The site on UPF0251 protein A2X35_07580, from unclassified Elusimicrobiota, posed a mixed chemical problem: helices bearing both hydrophobic and polar side chains lay beside loops with several basic residues. An antibody Fv had to accommodate both surfaces. All structures and effects on binding were computed with a model, and none was measured.

Target sequence, possibly a single domain of the protein: MTRPLKCRKITAEPRAYYFKPRAVPMCELEEVSLRLDEFQALKLSEVDGKEQAEAAAAMKISRQTFGNILASARRKIADAVVNGKALKIDCRLAGTKKA

Starting Fv: VH: EVQLVQSGAEVKKPGESLKISCKGSGYNFEIAFMGWVRQMPGKGLEWMGDIVPLLDKTYYSEKFKVQVTISADKSISTAYLQWSSLKASDTAMYYCARGDVSSPRGLDYWGQGTLVTVSS VL: DIVMTQTPLSLSVTPGQPASISCRSSQSVVDSKGYTYFHWYLQKPGQSPQLLIYEASKRFEGVPDRFSGSGSGTDFTLKISRVEAEDVGVYYCMQDLQDPLTFGQGTKVEIK

In silico complex, binder last:
Amino acid sequence: MTRPLKCRKITAEPRAYYFKPRAVPMCELEEVSLRLDEFQALKLSEVDGKEQAEAAAAMKISRQTFGNILASARRKIADAVVNGKALKIDCRLAGTKKA
Amino acid sequence: EVQLVQSGAEVKKPGESLKISCKGSGYNFEIAFMGWVRQMPGKGLEWMGDIVPLLDKTYYSEKFKVQVTISADKSISTAYLQWSSLKASDTAMYYCARGDVSSPRGLDYWGQGTLVTVSS
Amino acid sequence: DIVMTQTPLSLSVTPGQPASISCRSSQSVVDSKGYTYFHWYLQKPGQSPQLLIYEASKRFEGVPDRFSGSGSGTDFTLKISRVEAEDVGVYYCMQDLQDPLTFGQGTKVEIK
């Protein structure tokens, strides 16, 4: 069995959690990366059914910040599902990127 | 203010079980890593593993993978390190330390340490 | 595993003089987006480690400006422009680019 050259990098146990279309190799999929705060916002709002104020308080952020995170999260989920992309939940400690 | 407060020192005998704790406050506990670092007497620092409480997902150093269990209770913002059967070689200082994914700066805040002494 | 090698392992400094500690990683600790997964810690006697410098060169909150970090790729340096008595302890470099997270062996800094 021969793997495509594009997939040869995956050797270590990544600090990521993936959802993807079945039977399509990871290297052939576009990725949508969901941050942990976006994941938490979705869980609090869409799974736990909490109102925005309560969810924001649980996350120790403002209601406006919560709304922005949730909107971003919803868009990313929709993009992954509608466009058949891999959804990555990134558990890795990420650095500050320069502009 | 971010604070990590660990449980007190332990004196144990070989073969006993132990669960030590680290309570995090002043930040969103669920979406930050909580890690455990061992320091054997007179030695350097060794990363043992960490947990993302929101996902209940743990990552272990291969050296410690079968020796300890890392867990968390999100409802009380507390992470745990536990042994089912202690050995004398487990005598060490154990630190919890967190990593923040929203402002990643390595292991940026550390607990005060829990001294575990295992002897006959 | 990424091996972090510090030099020197011990350093005795006259108060007010500069000090320099080097750390070399066995492979690059910079990712494709340019983030440097390299940090410096100080463990003062009887205390837990504390973060000094993150991302190779950024000072953490409350860290005096006499501490500075530089370097890239595999070679990193921590400098203390003017060593004070409170700077005594063991300094560690650490990488968090990949698991396992690894520390250098430590550099013990003492005052003459």
């Amino acid at each position: 069995m021969t793997r495509p050259l594009k997939c040869r990098k995956i050797t270590a146990e990544p600090r990521a959690y993936y959802f993807k279309p079945r039977a399509v190799p990871m290297c052939e999929l576009e990725e949508v990366s969901l941050r942990l705060d976006e994941f938490q916002a979705l869980k609090l709002s869409e799974v736990d059914g909490k109102e925005q104020a309560e969810a924001a308080a649980a996350m120790k952020i403002s209601r406006q910040t919560f709304g922005n995170i949730l909107a971003s999260a919803r868009r990313k989920i929709a993009d992954a599902v509608v466009n058949g992309k891999a959804l990555k939940i990134d558990c890795r400690l990420a650095g500050t990127k320069k502009a | 203010e971010v604070q990590l407060v660990q449980s007190g020192a332990e004196v144990k005998k070989p073969g006993e079980s132990l669960k030590i704790s680290c309570k995090g406050s002043g930040y969103n506990f669920e979406i930050a890593f909580m890690g455990w670092v061992r320091q054997m007497p007179g030695k350097g620092l060794e990363w043992m593993g960490d947990i993302v409480p929101l996902l209940d997902k743990t990552y272990y150093s291969e050296k410690f993978k079968v020796q300890v269990t890392i867990s968390a209770d999100k409802s009380i913002s507390t992470a745990y390190l536990q042994w089912s059967s202690l050995k004398a070689s487990d005598t060490a200082m154990y630190y919890c330390a967190r990593g923040d994914v929203s402002s990643p700066r390595g292991l940026d805040y550390w607990g005060q340490g829990t001294l575990v002494t295992v002897s006959s | 595993d990424i091996v972090m090698t510090q030099t020197p392992l011990s350093l005795s400094v006259t108060p007010g003089q500069p000090a320099s500690i080097s750390c070399r990683s066995s492979q690059s600790v910079v990712d494709s987006k340019g983030y440097t997964y390299f940090h410096w810690y100080l463990q003062k006697p009887g205390q837990s480690p504390q973060l000094l410098i993150y991302e190779a060169s950024k000072r953490f909150e409350g860290v005096p400006d006499r501490f500075s970090g530089s370097g890239s790729g595999t070679d990193f340096t921590l400098k203390i422009s003017r060593v004070e008595a409170e700077d005594v302890g063991v300094y560690y470099c650490m990488q968090d680019l990949q698991d396992p997270l690894t520390f250098g062996q430590g550099t013990k800094v003492e005052i003459k």

Residues were numbered sequentially along each chain, not by an antibody scheme. Binder residues carry the prefix VH or VL, and unprefixed residues belong to the target. Each variant was compared with the parent, the best design up to that point.

## Variant 1

VL Y37->W enlarged a CDR-L1 aromatic residue that had rested against target R92. The edit was predicted to improve binding and was carried forward. The tryptophan lay against A94, while VH V52 gained C91 and VH P104 lost L93 and A94. The broader ring may have fitted better against the small alanine.

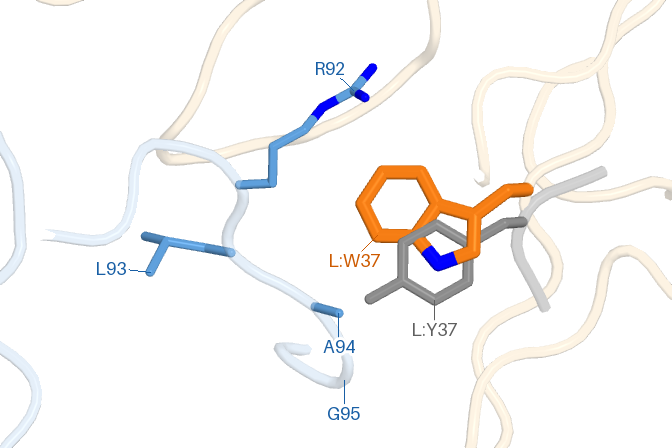
VL Y37->W is shown with the old side chain in gray, the new one in orange, and target R92, L93, A94 and G95 in blue. Here and below, any dashes link polar atoms that lie close in one sampled model; the text goes by what most predictions agree on, which may be fewer bonds.

## Variant 2

VH N28->D put a charge on a CDR-H1 residue that had hydrogen-bonded to Q40 and touched M59. The calculation strongly disfavored it, and no reliable complex emerged. Aspartate has asparagine's shape but lacks its side-chain donor, so a lost hydrogen bond or a partly buried charge may have been responsible.

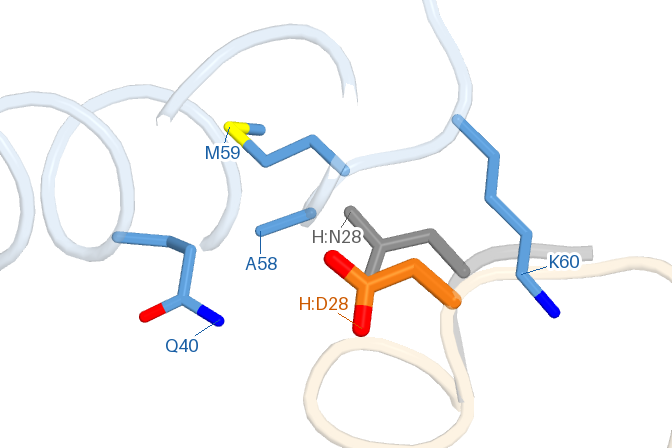
VH N28->D is shown near target Q40, A58, M59 and K60.

## Variant 3

VH I31->Y in CDR-H1 was paired with VH V101->Q in CDR-H3. The isoleucine had covered helical L36, D37 and Q40, and the valine had touched L36 and C91. The predicted effect was strongly negative. The Fv could not be placed with confidence; added bulk or polarity around L36 was a possible cause.

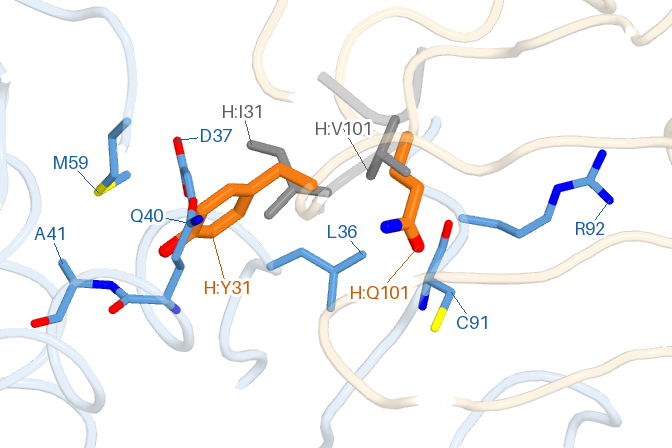
VH I31->Y and VH V101->Q are overlaid on the parent's pose near target L36, D37, Q40 and C91.

## Variant 4

VH S102->R (CDR-H3) and VL D31->Y (CDR-L1) enlarged residues that had only grazed L93 and A94, respectively. Together they were expected to hurt binding greatly. The binding mode became uncertain, leaving no contacts to explain the result.

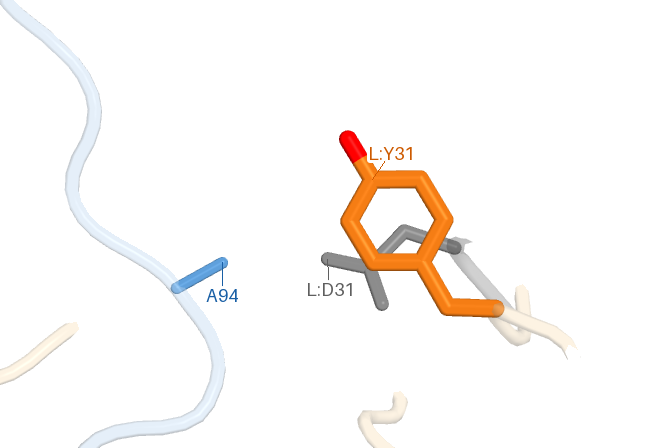
VL D31->Y is overlaid on the parent's pose near target A94.

## Variant 5

VH I31->Q altered the contact with L36, D37 and Q40, while VH Y59->D removed a CDR-H2 ring from beside R15. The pair was predicted to be highly deleterious and gave no dependable structure. Loss of nonpolar surface at either position could have contributed.

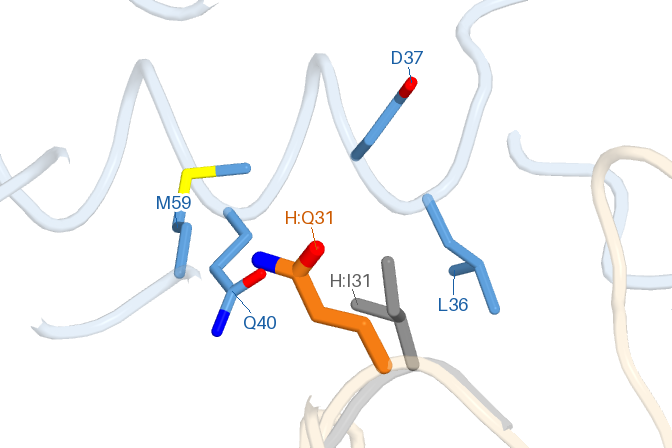
VH I31->Q is overlaid on the parent's pose near target L36, D37, Q40 and M59.

## Variant 6

VL W37->L replaced the ring lying against A94 with a smaller aliphatic group. This was predicted to impair binding. Leucine made no persistent target contact, and VH V52 lost C91, suggesting that the position needed greater reach.

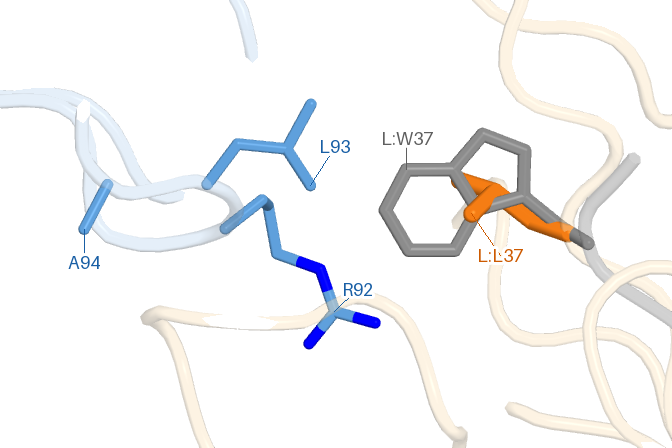
VL W37->L is shown near target R92, L93 and A94.

## Variant 7

VH V101->S replaced the valine touching L36 and C91, and VL L101->F enlarged a CDR-L3 residue that had brushed R15 and R92. The calculation strongly favored this variant, which became the parent.

VH S101 formed a main-chain hydrogen bond with the backbone of L93, and VL F101 lay against R92 and A94. VH F33 gained A94, and VH L55 and VH K57 reached C91. VH D50 and VH Y59 left R15 and engaged R92, which now formed salt bridges with VH D50 and VL D99. Enclosing this arginine among acids and rings probably drove the gain, although neither edit was made alone.

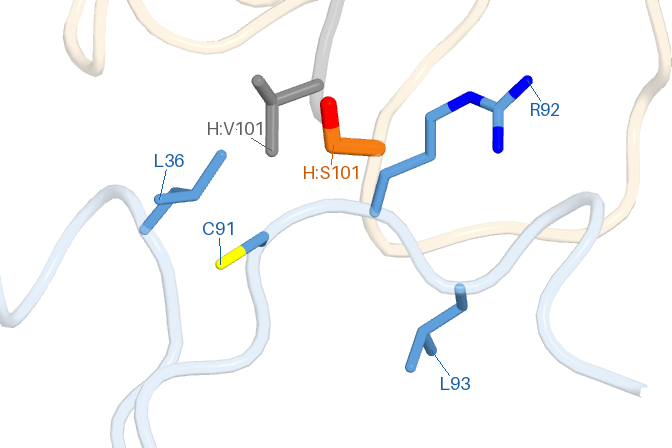
VH V101->S is shown near target L36, C91, R92 and L93.

## Variant 8

VH L55->F enlarged a CDR-H2 residue set among Y17, L36, F39 and C91, and VL D99->T removed a CDR-L3 acid paired with R92. A large negative effect was predicted. Phenylalanine kept the leucine's contacts and added I89, but threonine only skimmed G95, T96 and K97. The lost salt bridge may have outweighed any extra packing.

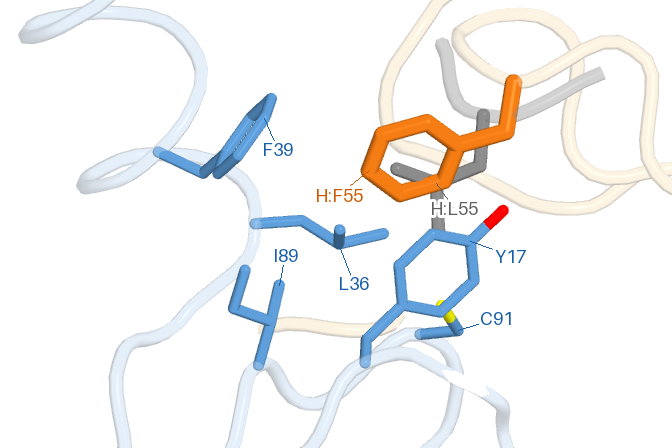
VH L55->F is shown among target Y17, L36, F39, I89 and C91.

## Variant 9

VH L54->Y changed a CDR-H2 contact with F39 and Q40, and VL Q98->Y changed a CDR-L3 contact with A99. These edits were predicted to impair binding severely. Both tyrosines retained the old partners, with VH Y54 adding L36 and VL Y98 adding K97 and K98, although VH L55 lost F39. The contacts did not readily explain so large a penalty.

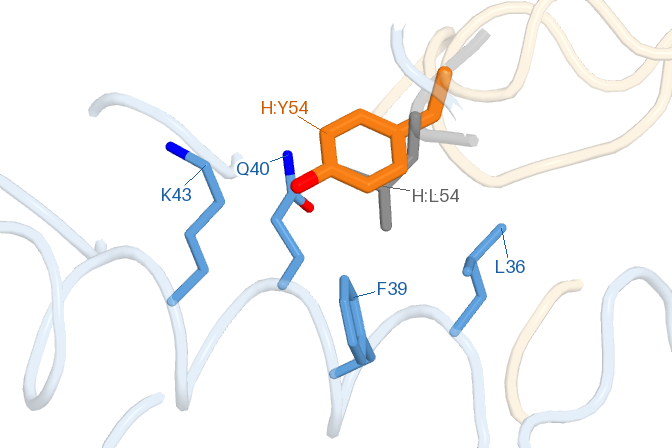
VH L54->Y is shown near target L36, F39, Q40 and K43.

## Variant 10

VL F101->N exchanged the ring against R92 and A94 for a small amide. The edit was expected to hurt. Asparagine scarcely reached R15, the Fv shifted, and VH D50 switched its salt bridge from R92 back to R15. The phenylalanine therefore appeared to support the arrangement around R92.

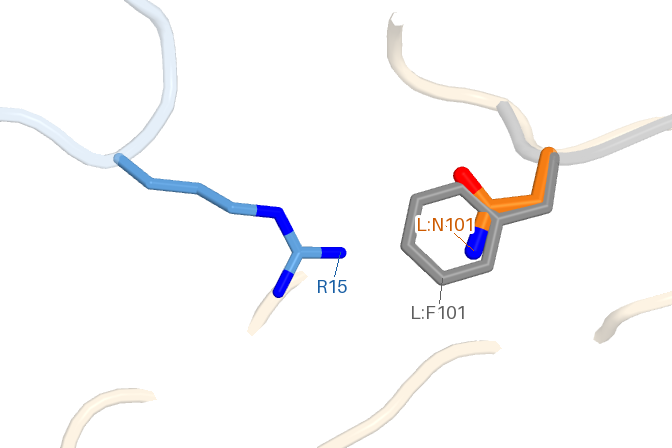
VL F101->N is shown near target R15, with the parent overlaid on the new pose.

## Variant 11

VH I31->A shortened the side chain spanning L36, D37 and Q40, while VL D99->W replaced an acidic partner of R92. The combination was heavily disfavored by the calculation. In a shifted complex, alanine kept only L36, tryptophan touched L93, and VH D50 also lost its bridge to R92. Reduced helix coverage and lost charge pairing were both plausible causes.

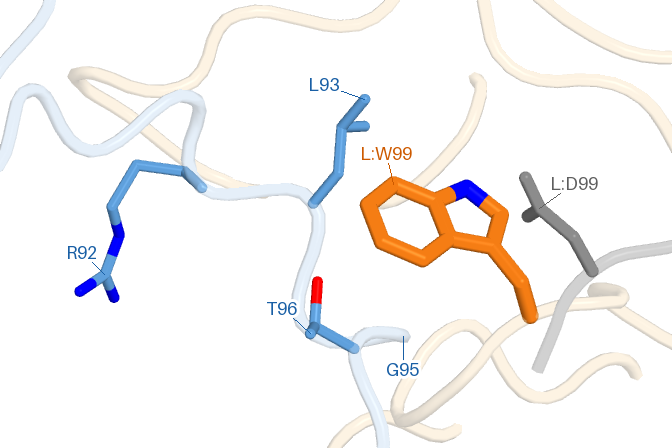
VL D99->W is shown near target R92, L93, G95 and T96.

## Variant 12

VH K57->Y altered a CDR-H2 residue lying against Y17 and C91, and VL Q98->M altered the neighbor of A99. The predicted effect was large and negative. Tyrosine retained only Y17, and methionine met A12 as the Fv moved. VH D50 traded R92 for R15, so disruption around R92 may again have been costly.

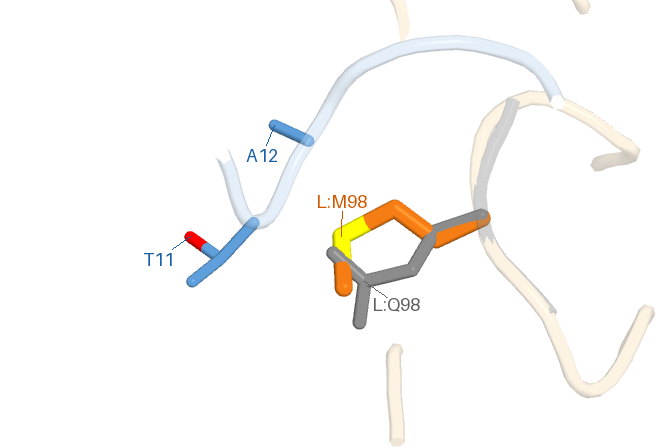
VL Q98->M is shown near target T11 and A12, with the parent overlaid on the new pose.

## Variant 13

VH F33->I removed a CDR-H1 ring from R92 and A94, and VH S102->V replaced a serine in marginal contact with L93. The variant was predicted to be deleterious. Valine reached D37 in an altered pose, but isoleucine merely grazed R15, and VH D50 turned from R92 to R15. The missing ring had probably helped hold the target loop in place.

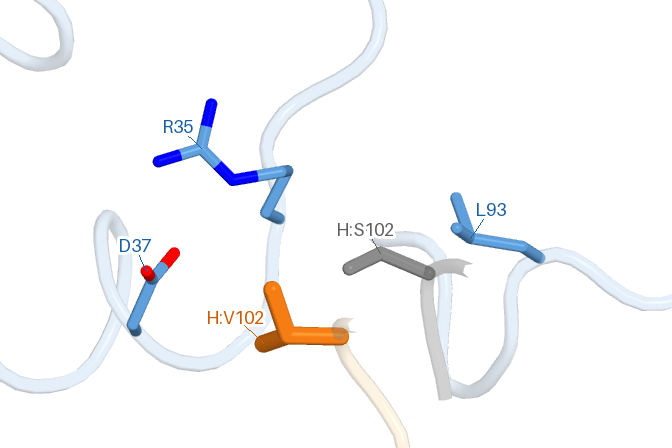
VH S102->V is shown near target R35, D37 and L93.

## Variant 14

VH I31->A trimmed the contact with L36, D37 and Q40, and VL W37->Y restored the starting residue where tryptophan had touched L93 and A94. The pair was expected to hurt substantially. The Fv moved, leaving alanine with only L36 and tyrosine with only L93. Thinner packing on both helix and loop was a likely explanation.

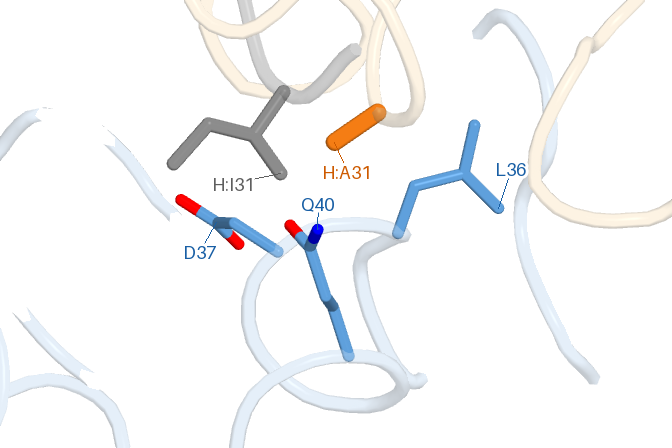
VH I31->A is shown near target L36, D37 and Q40.

## Variant 15

VL D99->V, made alone, replaced an acid paired with R92 by a nonpolar residue. It was predicted to impair binding sharply. Valine found no stable partner, the pose changed, and VH D50 and VH F33 lost their hold on R92. The aspartate thus seemed to anchor the wider arrangement, consistent with the threonine and tryptophan variants.

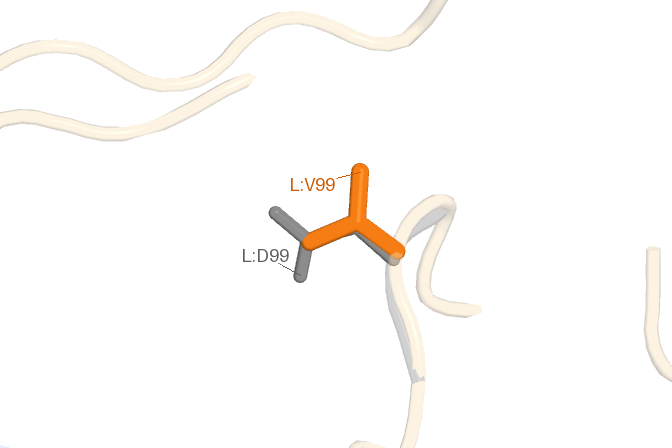
VL D99->V is shown with the parent overlaid on the new pose and no target residue close enough to draw.

## Variant 16

VH D50->Y replaced the CDR-H2 acid that bridged to R92. The calculation strongly disfavored the edit. Tyrosine lay against R15 and R92 in a displaced complex, while VH L55 and VH K57 lost C91. Aromatic contact apparently could not substitute for charge pairing here.

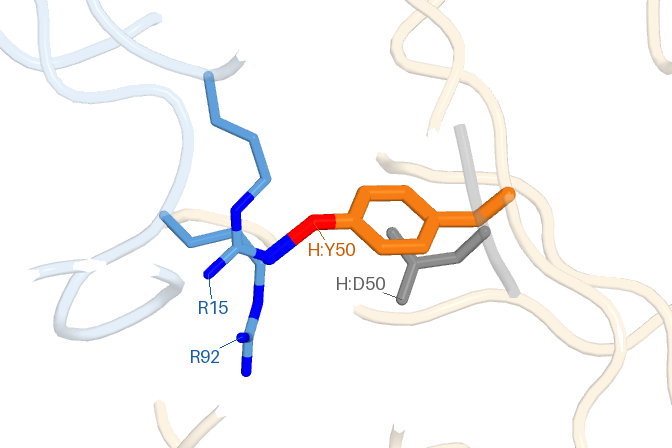
VH D50->Y is shown near target R15 and R92.

## The best design

Variant 7 ranked highest, carrying VL Y37->W, VH V101->S and VL L101->F. It was predicted to bind far better than the starting Fv, with moderate confidence in the modelled interface.

Final Fv: VH: EVQLVQSGAEVKKPGESLKISCKGSGYNFEIAFMGWVRQMPGKGLEWMGDIVPLLDKTYYSEKFKVQVTISADKSISTAYLQWSSLKASDTAMYYCARGDSSSPRGLDYWGQGTLVTVSS VL: DIVMTQTPLSLSVTPGQPASISCRSSQSVVDSKGYTWFHWYLQKPGQSPQLLIYEASKRFEGVPDRFSGSGSGTDFTLKISRVEAEDVGVYYCMQDLQDPFTFGQGTKVEIK

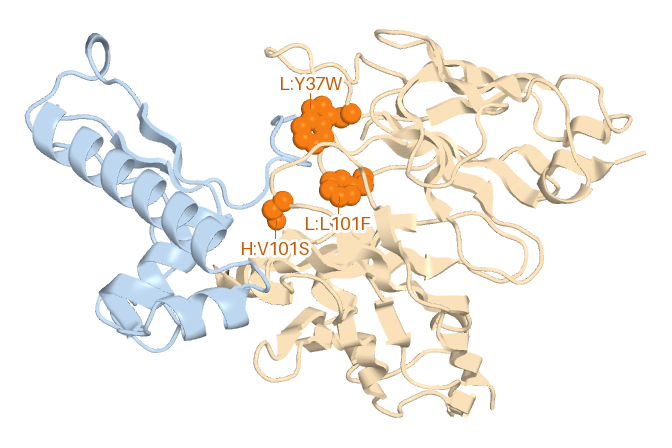
The final complex is shown with the target in pale blue, the binder in pale orange, and side chains differing from the start as orange spheres.

## What the predictions favored

The predictions favored an interface centered on target R92, with acids at VH 50 and VL 99 and an aromatic ring at VL 101. Single edits supported each of these, whereas support for VH F33 came only from a paired edit. Along the same loop, tryptophan at VL 37 was preferred to tyrosine or leucine. Serine at VH 101 accompanied a backbone hydrogen bond to L93, although its own contribution was not isolated.

On the helical surface, the calculation preferred a neutral amide to an acid at VH 28, beside Q40. Aliphatic residues at VH 31, VH 54 and VH 55 covered the patch around L36 and F39, and replacements there were disfavored, though only tested in pairs. Overall, the predictions argued against removing either acid from R92, shrinking the rings beside A94, or adding bulk merely to gain contacts.